Engineer: The target is the helix-turn-helix type 11 domain-containing protein from Levilactobacillus namurensis.

Target sequence: MNQQAALRFLQQNGMKHTPASLQRLIEDGRVTASRQAENLEVDAASLRAYVDQFQRELKSIQRGGFPGPLGF

Starting minibinder: FPRRLRALGLGQLKSYEDLARSVERFMEHVVNVIPQSEVEEVDRFIDEFRRARRRGDRRRMRRVYRRFVRRFGRKLPRPFRRAADLLLLALRVA

Computed backbone of the complex, before any changes:
Amino acid sequence: MNQQAALRFLQQNGMKHTPASLQRLIEDGRVTASRQAENLEVDAASLRAYVDQFQRELKSIQRGGFPGPLGF
Amino acid sequence: FPRRLRALGLGQLKSYEDLARSVERFMEHVVNVIPQSEVEEVDRFIDEFRRARRRGDRRRMRRVYRRFVRRFGRKLPRPFRRAADLLLLALRVA
Repeated sequence: MNQQAALRFLQQNGMKHTPASLQRLIEDGRVTASRQAENLEVDAASLRAYVDQFQRELKSIQRGGFPGPLGF
Repeated sequence: FPRRLRALGLGQLKSYEDLARSVERFMEHVVNVIPQSEVEEVDRFIDEFRRARRRGDRRRMRRVYRRFVRRFGRKLPRPFRRAADLLLLALRVA
């Protein structure tokens, strides 16, 4: 999916991201993306995995825990 | 890795890098529970912390995160405040 679609996907899941913060996720290898002809192509499966992990971490915090070792 | 972290319930952390990444992740969660007007400020703390983490600068990581907790800690819901305080203690004892 393109960058705008990725940012909309994150927002729809309650997450505040910017082009800069999305780029940080890509640089860290937490989200997979490639460039094709100057366009950013974000891998949908990796983005879904990031959202799922973020939501698990949030639930852990709310229960008095911490983000788990996979996100830790 | 320090026995004191196991006593705090953080025994699954295997290295200082794991702890530092967890602190960074926690600050990312804070972005989503604060007013929109403060998001850029939290993002700047995250960037400062990341730069220190990439350099291995533990003193700066502790200093940046302590400032973050002072700035935002009182605004956080109780579970977040608890996590924030414990992660600060963890950085100090590691």

Analyst: Every structure and every effect on binding here comes from a computer prediction of the interface, not from measurement.

Engineer: The first round changes the binder's proline 79 to alanine. Pro79, in helix 5, rests against the target's Gln62. What happens?

Analyst: Binding is predicted to stay about the same, so the parent sequence, the best design so far, stands. Ala79 still touches Gln62, which suggests this contact doesn't need the proline ring.

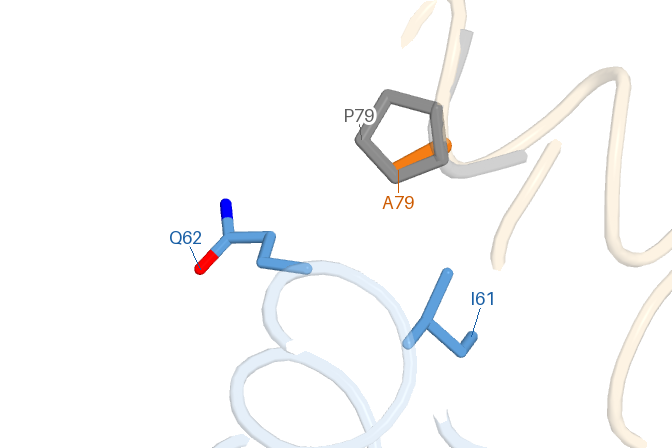
Proline 79 to alanine near the target's Ile61 and Gln62, with the old side chain gray, the new one orange and target residues blue. Here and below, any dashes link polar atoms that lie close in one sampled model; only those that persist from model to model count as bonds in the text.

Engineer: Next come glutamine 12 to isoleucine, asparagine 32 to aspartate, arginine 50 to asparagine and phenylalanine 80 to leucine. Gln12 has no steady contact. On the target, Asn32 touches Met15 and Lys16, hydrogen-bonding to the latter's backbone; Arg50 lies against Arg24 and forms salt bridges with Glu27 and Asp28; Phe80 touches Leu58 and Ile61.

Analyst: Together they are predicted to diminish binding greatly, and all are dropped. No reliable binding arrangement emerges, so there are no new contacts to read. Disturbing several separate patches at once may be too much, but no single swap can be blamed.

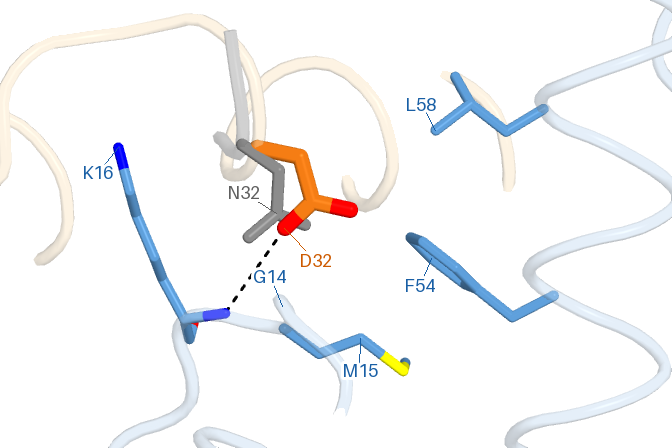
Asparagine 32 to aspartate, with the target's Gly14, Met15, Lys16, Phe54 and Leu58.

Engineer: What about arginine 82 to glutamine? In helix 5, Arg82 touches the target's Gly64 and hydrogen-bonds to its backbone.

Analyst: Predicted binding hardly moves, and Arg82 stays. Gln82 makes no steady contact, so that hydrogen bond seems dispensable.

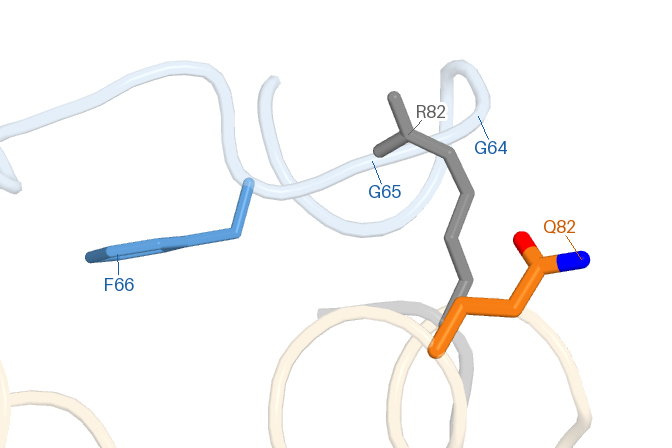
Arginine 82 to glutamine beside the target's Gly64, Gly65 and Phe66.

Engineer: And aspartate 47 to serine, in helix 3? Asp47 forms a salt bridge with the target's Arg24.

Analyst: This is predicted to make little difference, so it isn't kept. Ser47 only grazes Arg24. The binder's Asp43 also pairs with that arginine, which may cushion the loss.

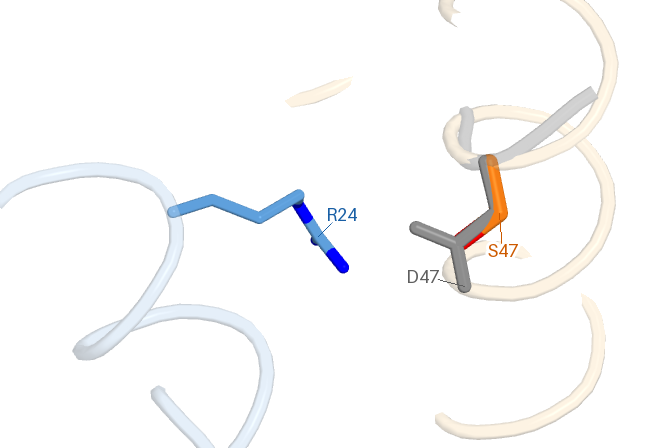
Aspartate 47 to serine, with the target's Arg24.

Engineer: Now leucine 87 to histidine. Leu87, in helix 5, sits against the target's Phe66.

Analyst: The prediction is essentially unchanged, and Leu87 remains. His87 touches Phe66 and also Pro67. A flat ring can apparently stand in for leucine here without adding much.

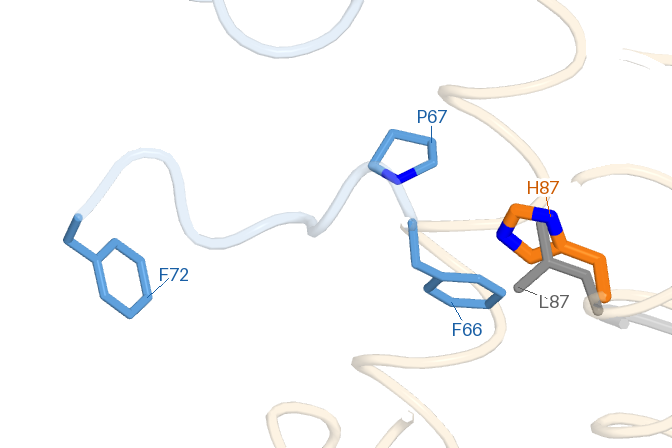
Leucine 87 to histidine, with the target's Phe66, Pro67 and Phe72.

Engineer: Then arginine 50 to tyrosine on its own. In helix 3, Arg50 pairs with the target's Glu27 and Asp28 while lying against the similarly charged Arg24.

Analyst: That is predicted to boost binding greatly, and it joins the parent sequence. The binder's Tyr50 lies against all three target residues and hydrogen-bonds to Glu27. A neutral ring probably suits this patch of mixed charges because it covers the side chains without repelling Arg24. Elsewhere, the binder's Arg21 gains a salt bridge with Asp28, perhaps making up for those lost.

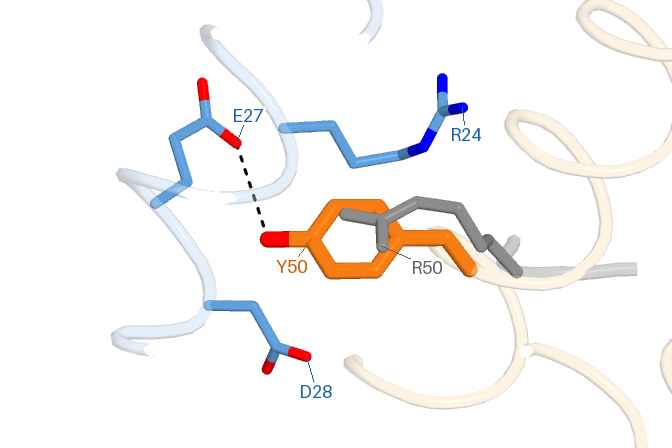
Arginine 50 to tyrosine, with the target's Arg24, Glu27 and Asp28.

Engineer: The next round combines glutamate 28 to leucine, asparagine 32 to lysine, isoleucine 34 to lysine and valine 39 to tyrosine. Glu28 pairs with the target's Arg30. Asn32 touches its Met15, Asn32 and Ile34 both hydrogen-bond to its Lys16, and Val39 grazes that lysine.

Analyst: The set is predicted to diminish binding sharply and is discarded. Leu28 now meets the target's Phe54, Lys32 meets Leu58, and Tyr39 rests on Lys16, while Lys34 has no steady partner. The salt bridge and the hydrogen bonds to Lys16 are gone. Adding lysines near a target lysine may be unfavorable, though the swaps can't be separated.

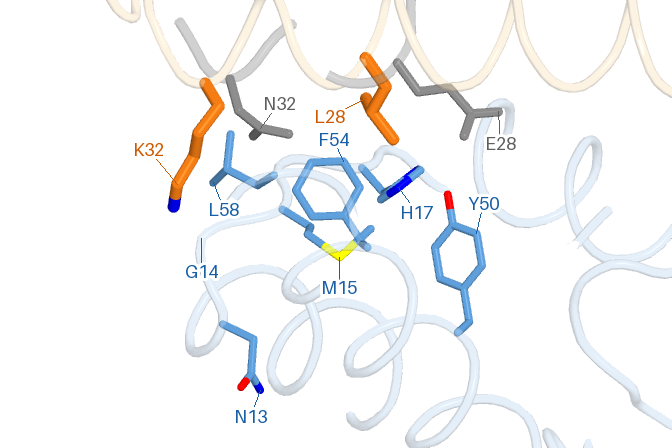
Asparagine 32 to lysine and glutamate 28 to leucine, with target residues including Met15, His17, Phe54 and Leu58.

Engineer: How about isoleucine 34 to glutamine with arginine 51 to asparagine? Ile34, in a loop, bonds through its backbone to the target's Lys16, and Arg51 pairs with the target's Glu27.

Analyst: Predicted binding holds level, and neither is adopted. Gln34 keeps the hydrogen bond, plausibly because it uses the main chain. Asn51 loses its contact, so that salt bridge looks optional.

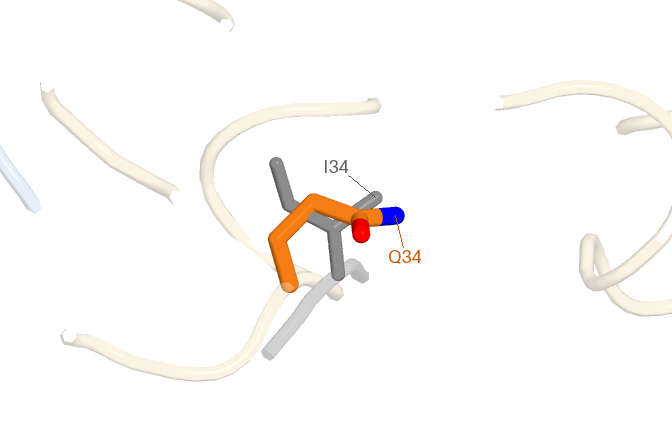
Isoleucine 34 to glutamine, with no target residue close enough to be drawn.

Engineer: Next, arginine 25 to lysine and isoleucine 34 to leucine. In helix 2, Arg25 pairs with the target's Glu57, lies against its similarly charged Arg30 and hydrogen-bonds to its Gly71 backbone. Ile34 has that bond to Lys16.

Analyst: The pair is predicted to boost binding, and both enter the parent sequence. Lys25 keeps Glu57 and Arg30, touches the target's Pro67, and hydrogen-bonds to the backbone of Gly68, Pro69 and Leu70. Leu34 keeps its bond. A closer hold on that target loop may explain the gain, but neither swap is tested alone.

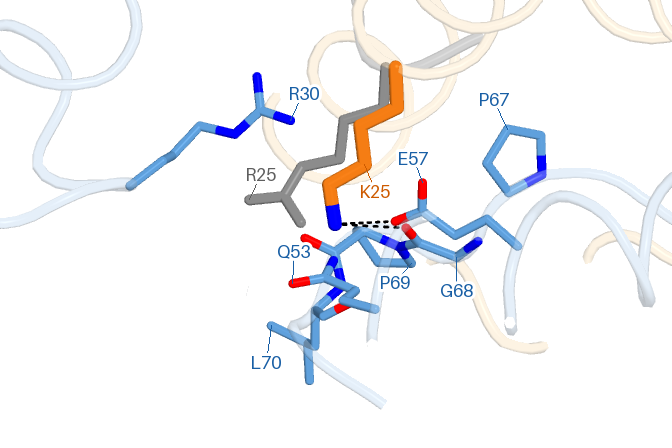
Arginine 25 to lysine, with target residues including Arg30, Glu57 and Pro67 through Leu70.

Engineer: Now valine 31 to asparagine, asparagine 32 to methionine, leucine 34 to tyrosine and glutamine 36 to methionine. All four contact the target's Lys16, Gln36 only faintly, and Asn32 also touches Met15.

Analyst: These are predicted to diminish binding and are set aside. Asn31 and Met36 just brush Lys16, and Tyr34 keeps the backbone bond. Met32 touches Met15 and Phe54 and bonds to Lys16 through its own backbone. Losing the asparagine's side-chain hydrogen bond or the valine's packing could matter, as could the binder's Lys25 releasing Pro69 and Leu70.

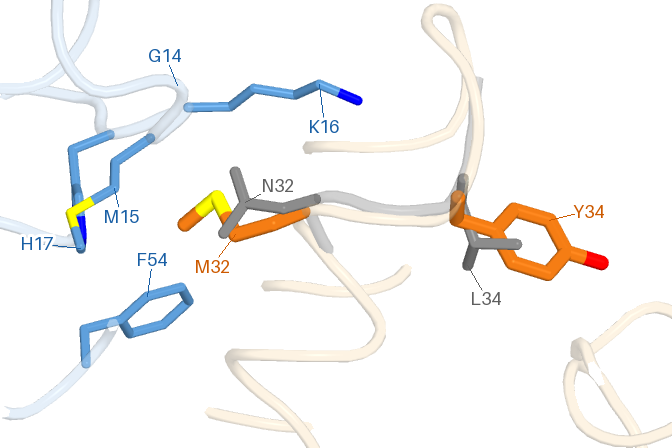
Asparagine 32 to methionine and leucine 34 to tyrosine, with the target's Gly14 through His17 and Phe54.

Engineer: What does arginine 53 to glutamate do? Arg53, in helix 3, forms a salt bridge with the target's Asp28.

Analyst: It is predicted to diminish binding, so Arg53 stays. Glu53 finds no steady partner, and the binder's Tyr50 loses its packing against Glu27. A negative charge probably fits poorly near the target's acidic Glu27 and Asp28.

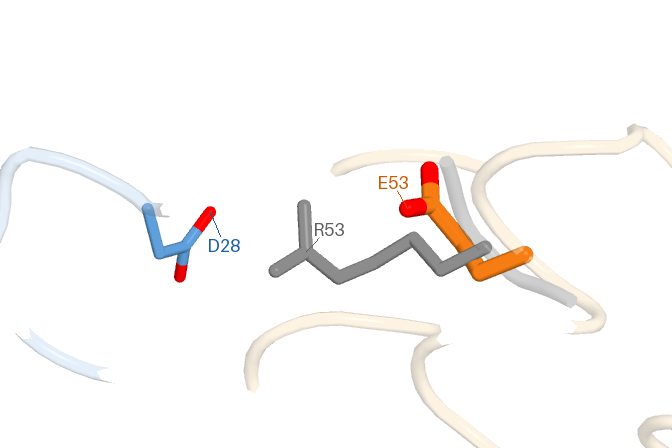
Arginine 53 to glutamate, with the target's Asp28.

Engineer: And glutamine 12 to leucine? In the current parent sequence, this loop residue touches the target's Phe66.

Analyst: No real change is predicted, and the swap is left out. Leu12 has no steady contact, suggesting the glutamine's touch contributes little.

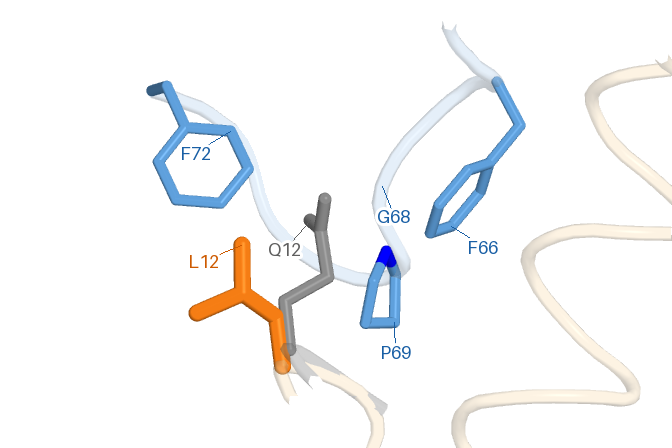
Glutamine 12 to leucine, with the target's Phe66, Gly68, Pro69 and Phe72.

Engineer: Then glycine 9 to leucine, arginine 21 to aspartate, glutamate 24 to glutamine and lysine 25 to arginine. On the target, Gly9 grazes Phe66, Arg21 pairs with Asp28 and touches Pro69, and Glu24 sits near the similarly charged Asp28. Lys25 contacts Arg30, Glu57 and the loop from Pro67 to Leu70.

Analyst: This combination is predicted to boost binding and becomes the parent sequence. Leu9 has no steady contact, Asp21 touches Pro69, and Gln24 brushes Arg24, Asp28 and Arg30. Arg25 keeps Arg30, Glu57 and Pro67 but not the lysine's backbone bonds, so those seem inessential. The binder's Ser22 now hydrogen-bonds to Leu70, and its His29 reaches Pro67. That new grip, or relief of the repulsion at position 24, may help, though no swap is isolated.

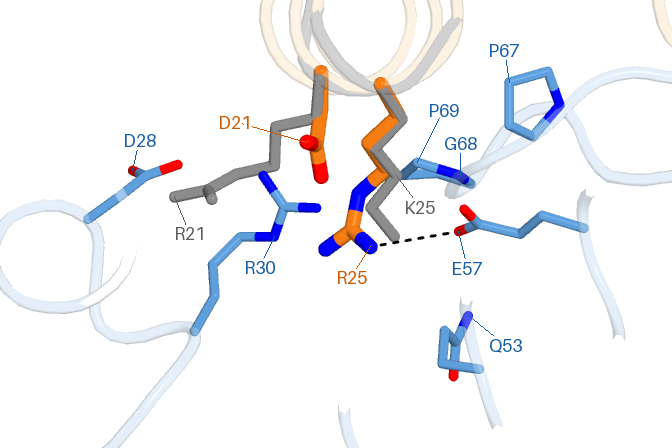
Lysine 25 to arginine and arginine 21 to aspartate, with target residues including Asp28, Arg30, Glu57, Pro67 and Pro69.

Engineer: What about leucine 86 to glutamine? Leu86, in helix 5, leans on the target's Phe66.

Analyst: Binding is expected to be much the same, and Leu86 is retained. Gln86 still touches Phe66, so a polar side chain of similar size seems tolerable.

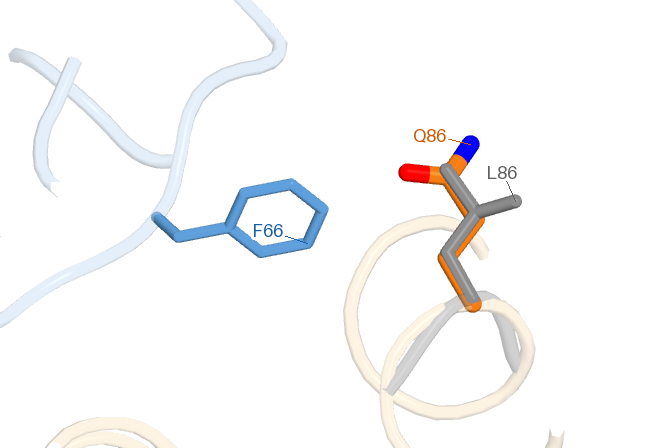
Leucine 86 to glutamine, with the target's Phe66.

Engineer: Now phenylalanine 26 to tryptophan, in helix 2. Phe26 rests on the target's Pro67.

Analyst: The swap is predicted to diminish binding and is rejected. Trp26 touches Pro67 too, so the contacts don't explain the drop. The larger ring may simply fit less comfortably.

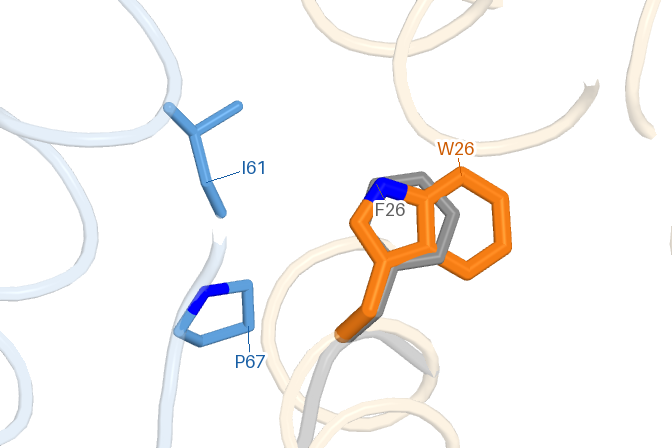
Phenylalanine 26 to tryptophan, with the target's Ile61 and Pro67.

Engineer: Next, glutamate 28 to tyrosine and glutamine 36 to tyrosine. Glu28 pairs with the target's Arg30, and Gln36 skims its Lys16.

Analyst: Predicted binding is about even, so the parent sequence stands. Tyr28 touches the target's His17 and Leu25 and hydrogen-bonds to Arg24, while Tyr36 lies against Lys16. These contacts may offset the lost salt bridge.

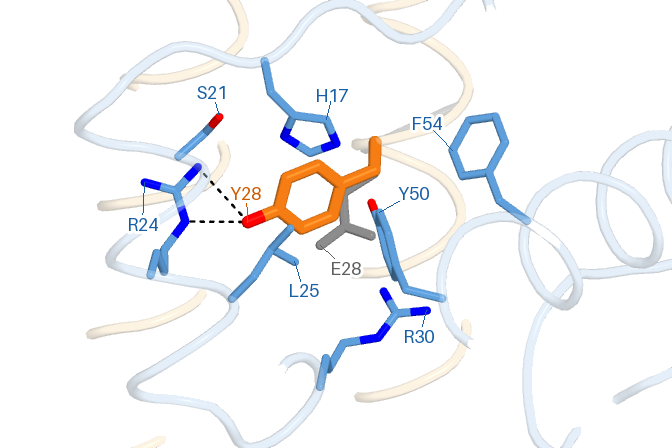
Glutamate 28 to tyrosine, with target residues including His17, Arg24, Leu25 and Arg30.

Engineer: And aspartate 18 to tryptophan, glutamate 28 to leucine, glutamine 36 to aspartate and proline 79 to leucine? In that order, the old residues contact the target's Pro69, Arg30, Lys16 (faintly) and Gln62.

Analyst: They are predicted to diminish binding greatly, and none is kept. Trp18 spreads over Phe66, Gly68 and Pro69, Leu28 touches His17, Asp36 pairs with Lys16, and Leu79 stays on Gln62. Meanwhile the binder's Ser22 loses Leu70 and its Arg25 loses Pro67. The bulky tryptophan might displace the target loop, or leucine might replace Glu28 less well than tyrosine does; the cause is unresolved.

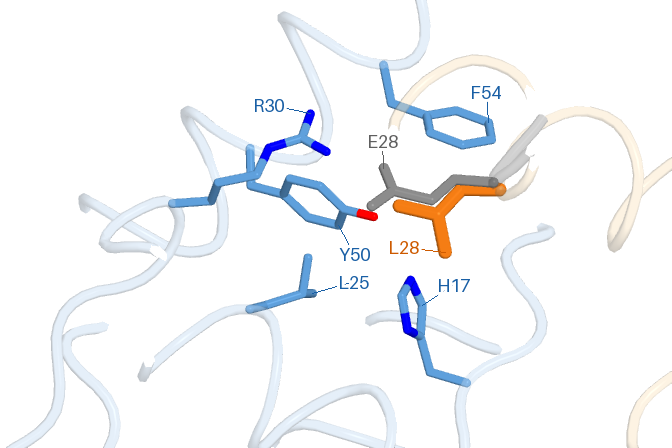
Glutamate 28 to leucine, with target residues including His17, Leu25, Arg30 and Phe54.

Engineer: Which design comes out best overall?

Analyst: The parent sequence from round 13, which has a confidently modelled interface and is predicted to bind far better than the start. It carries Leu9, Asp21, Gln24, Leu34 and Tyr50, with position 25 back to arginine.

Final sequence: FPRRLRALLLGQLKSYEDLADSVQRFMEHVVNVLPQSEVEEVDRFIDEFYRARRRGDRRRMRRVYRRFVRRFGRKLPRPFRRAADLLLLALRVA

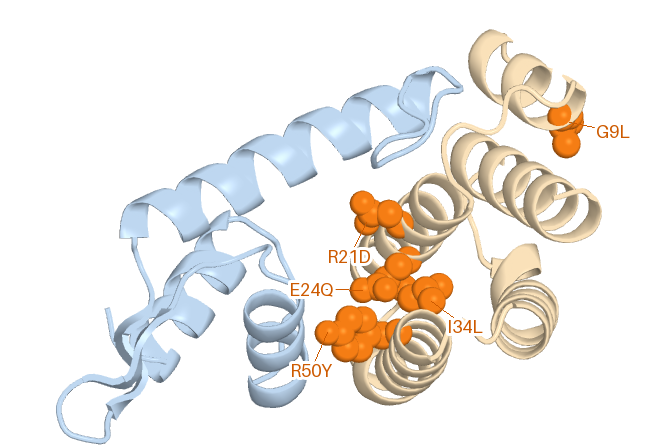
The final complex, with the target pale blue, the binder pale orange and side chains that differ from the start as orange spheres.

Engineer: So what does this target want from a binder?

Analyst: Most clearly, the predictions favor tyrosine over arginine at binder position 50, covering the target's Arg24 and Asp28. Nearby, they favor arginine over glutamate at 53, while the acid at 47 is replaceable.

In helix 2, the better designs have arginine or lysine at 25, pairing with the target's Glu57, and phenylalanine at 26 on Pro67. Ser22 holds the target loop, and His29 lies across Phe54, Glu57, Leu58 and Ile61, though neither is varied. Asn32 and the backbone of position 34 hold the target's Lys16. In helix 5, Phe80 covers the hydrophobic Leu58 and Ile61, while positions 79, 82, 86 and 87 each tolerate the single swap tried.

The predictions argue against an acid at 53 and tryptophan at 26. Replacing Asn32 or putting leucine at 28 also looks risky, though that evidence comes only from combined swaps.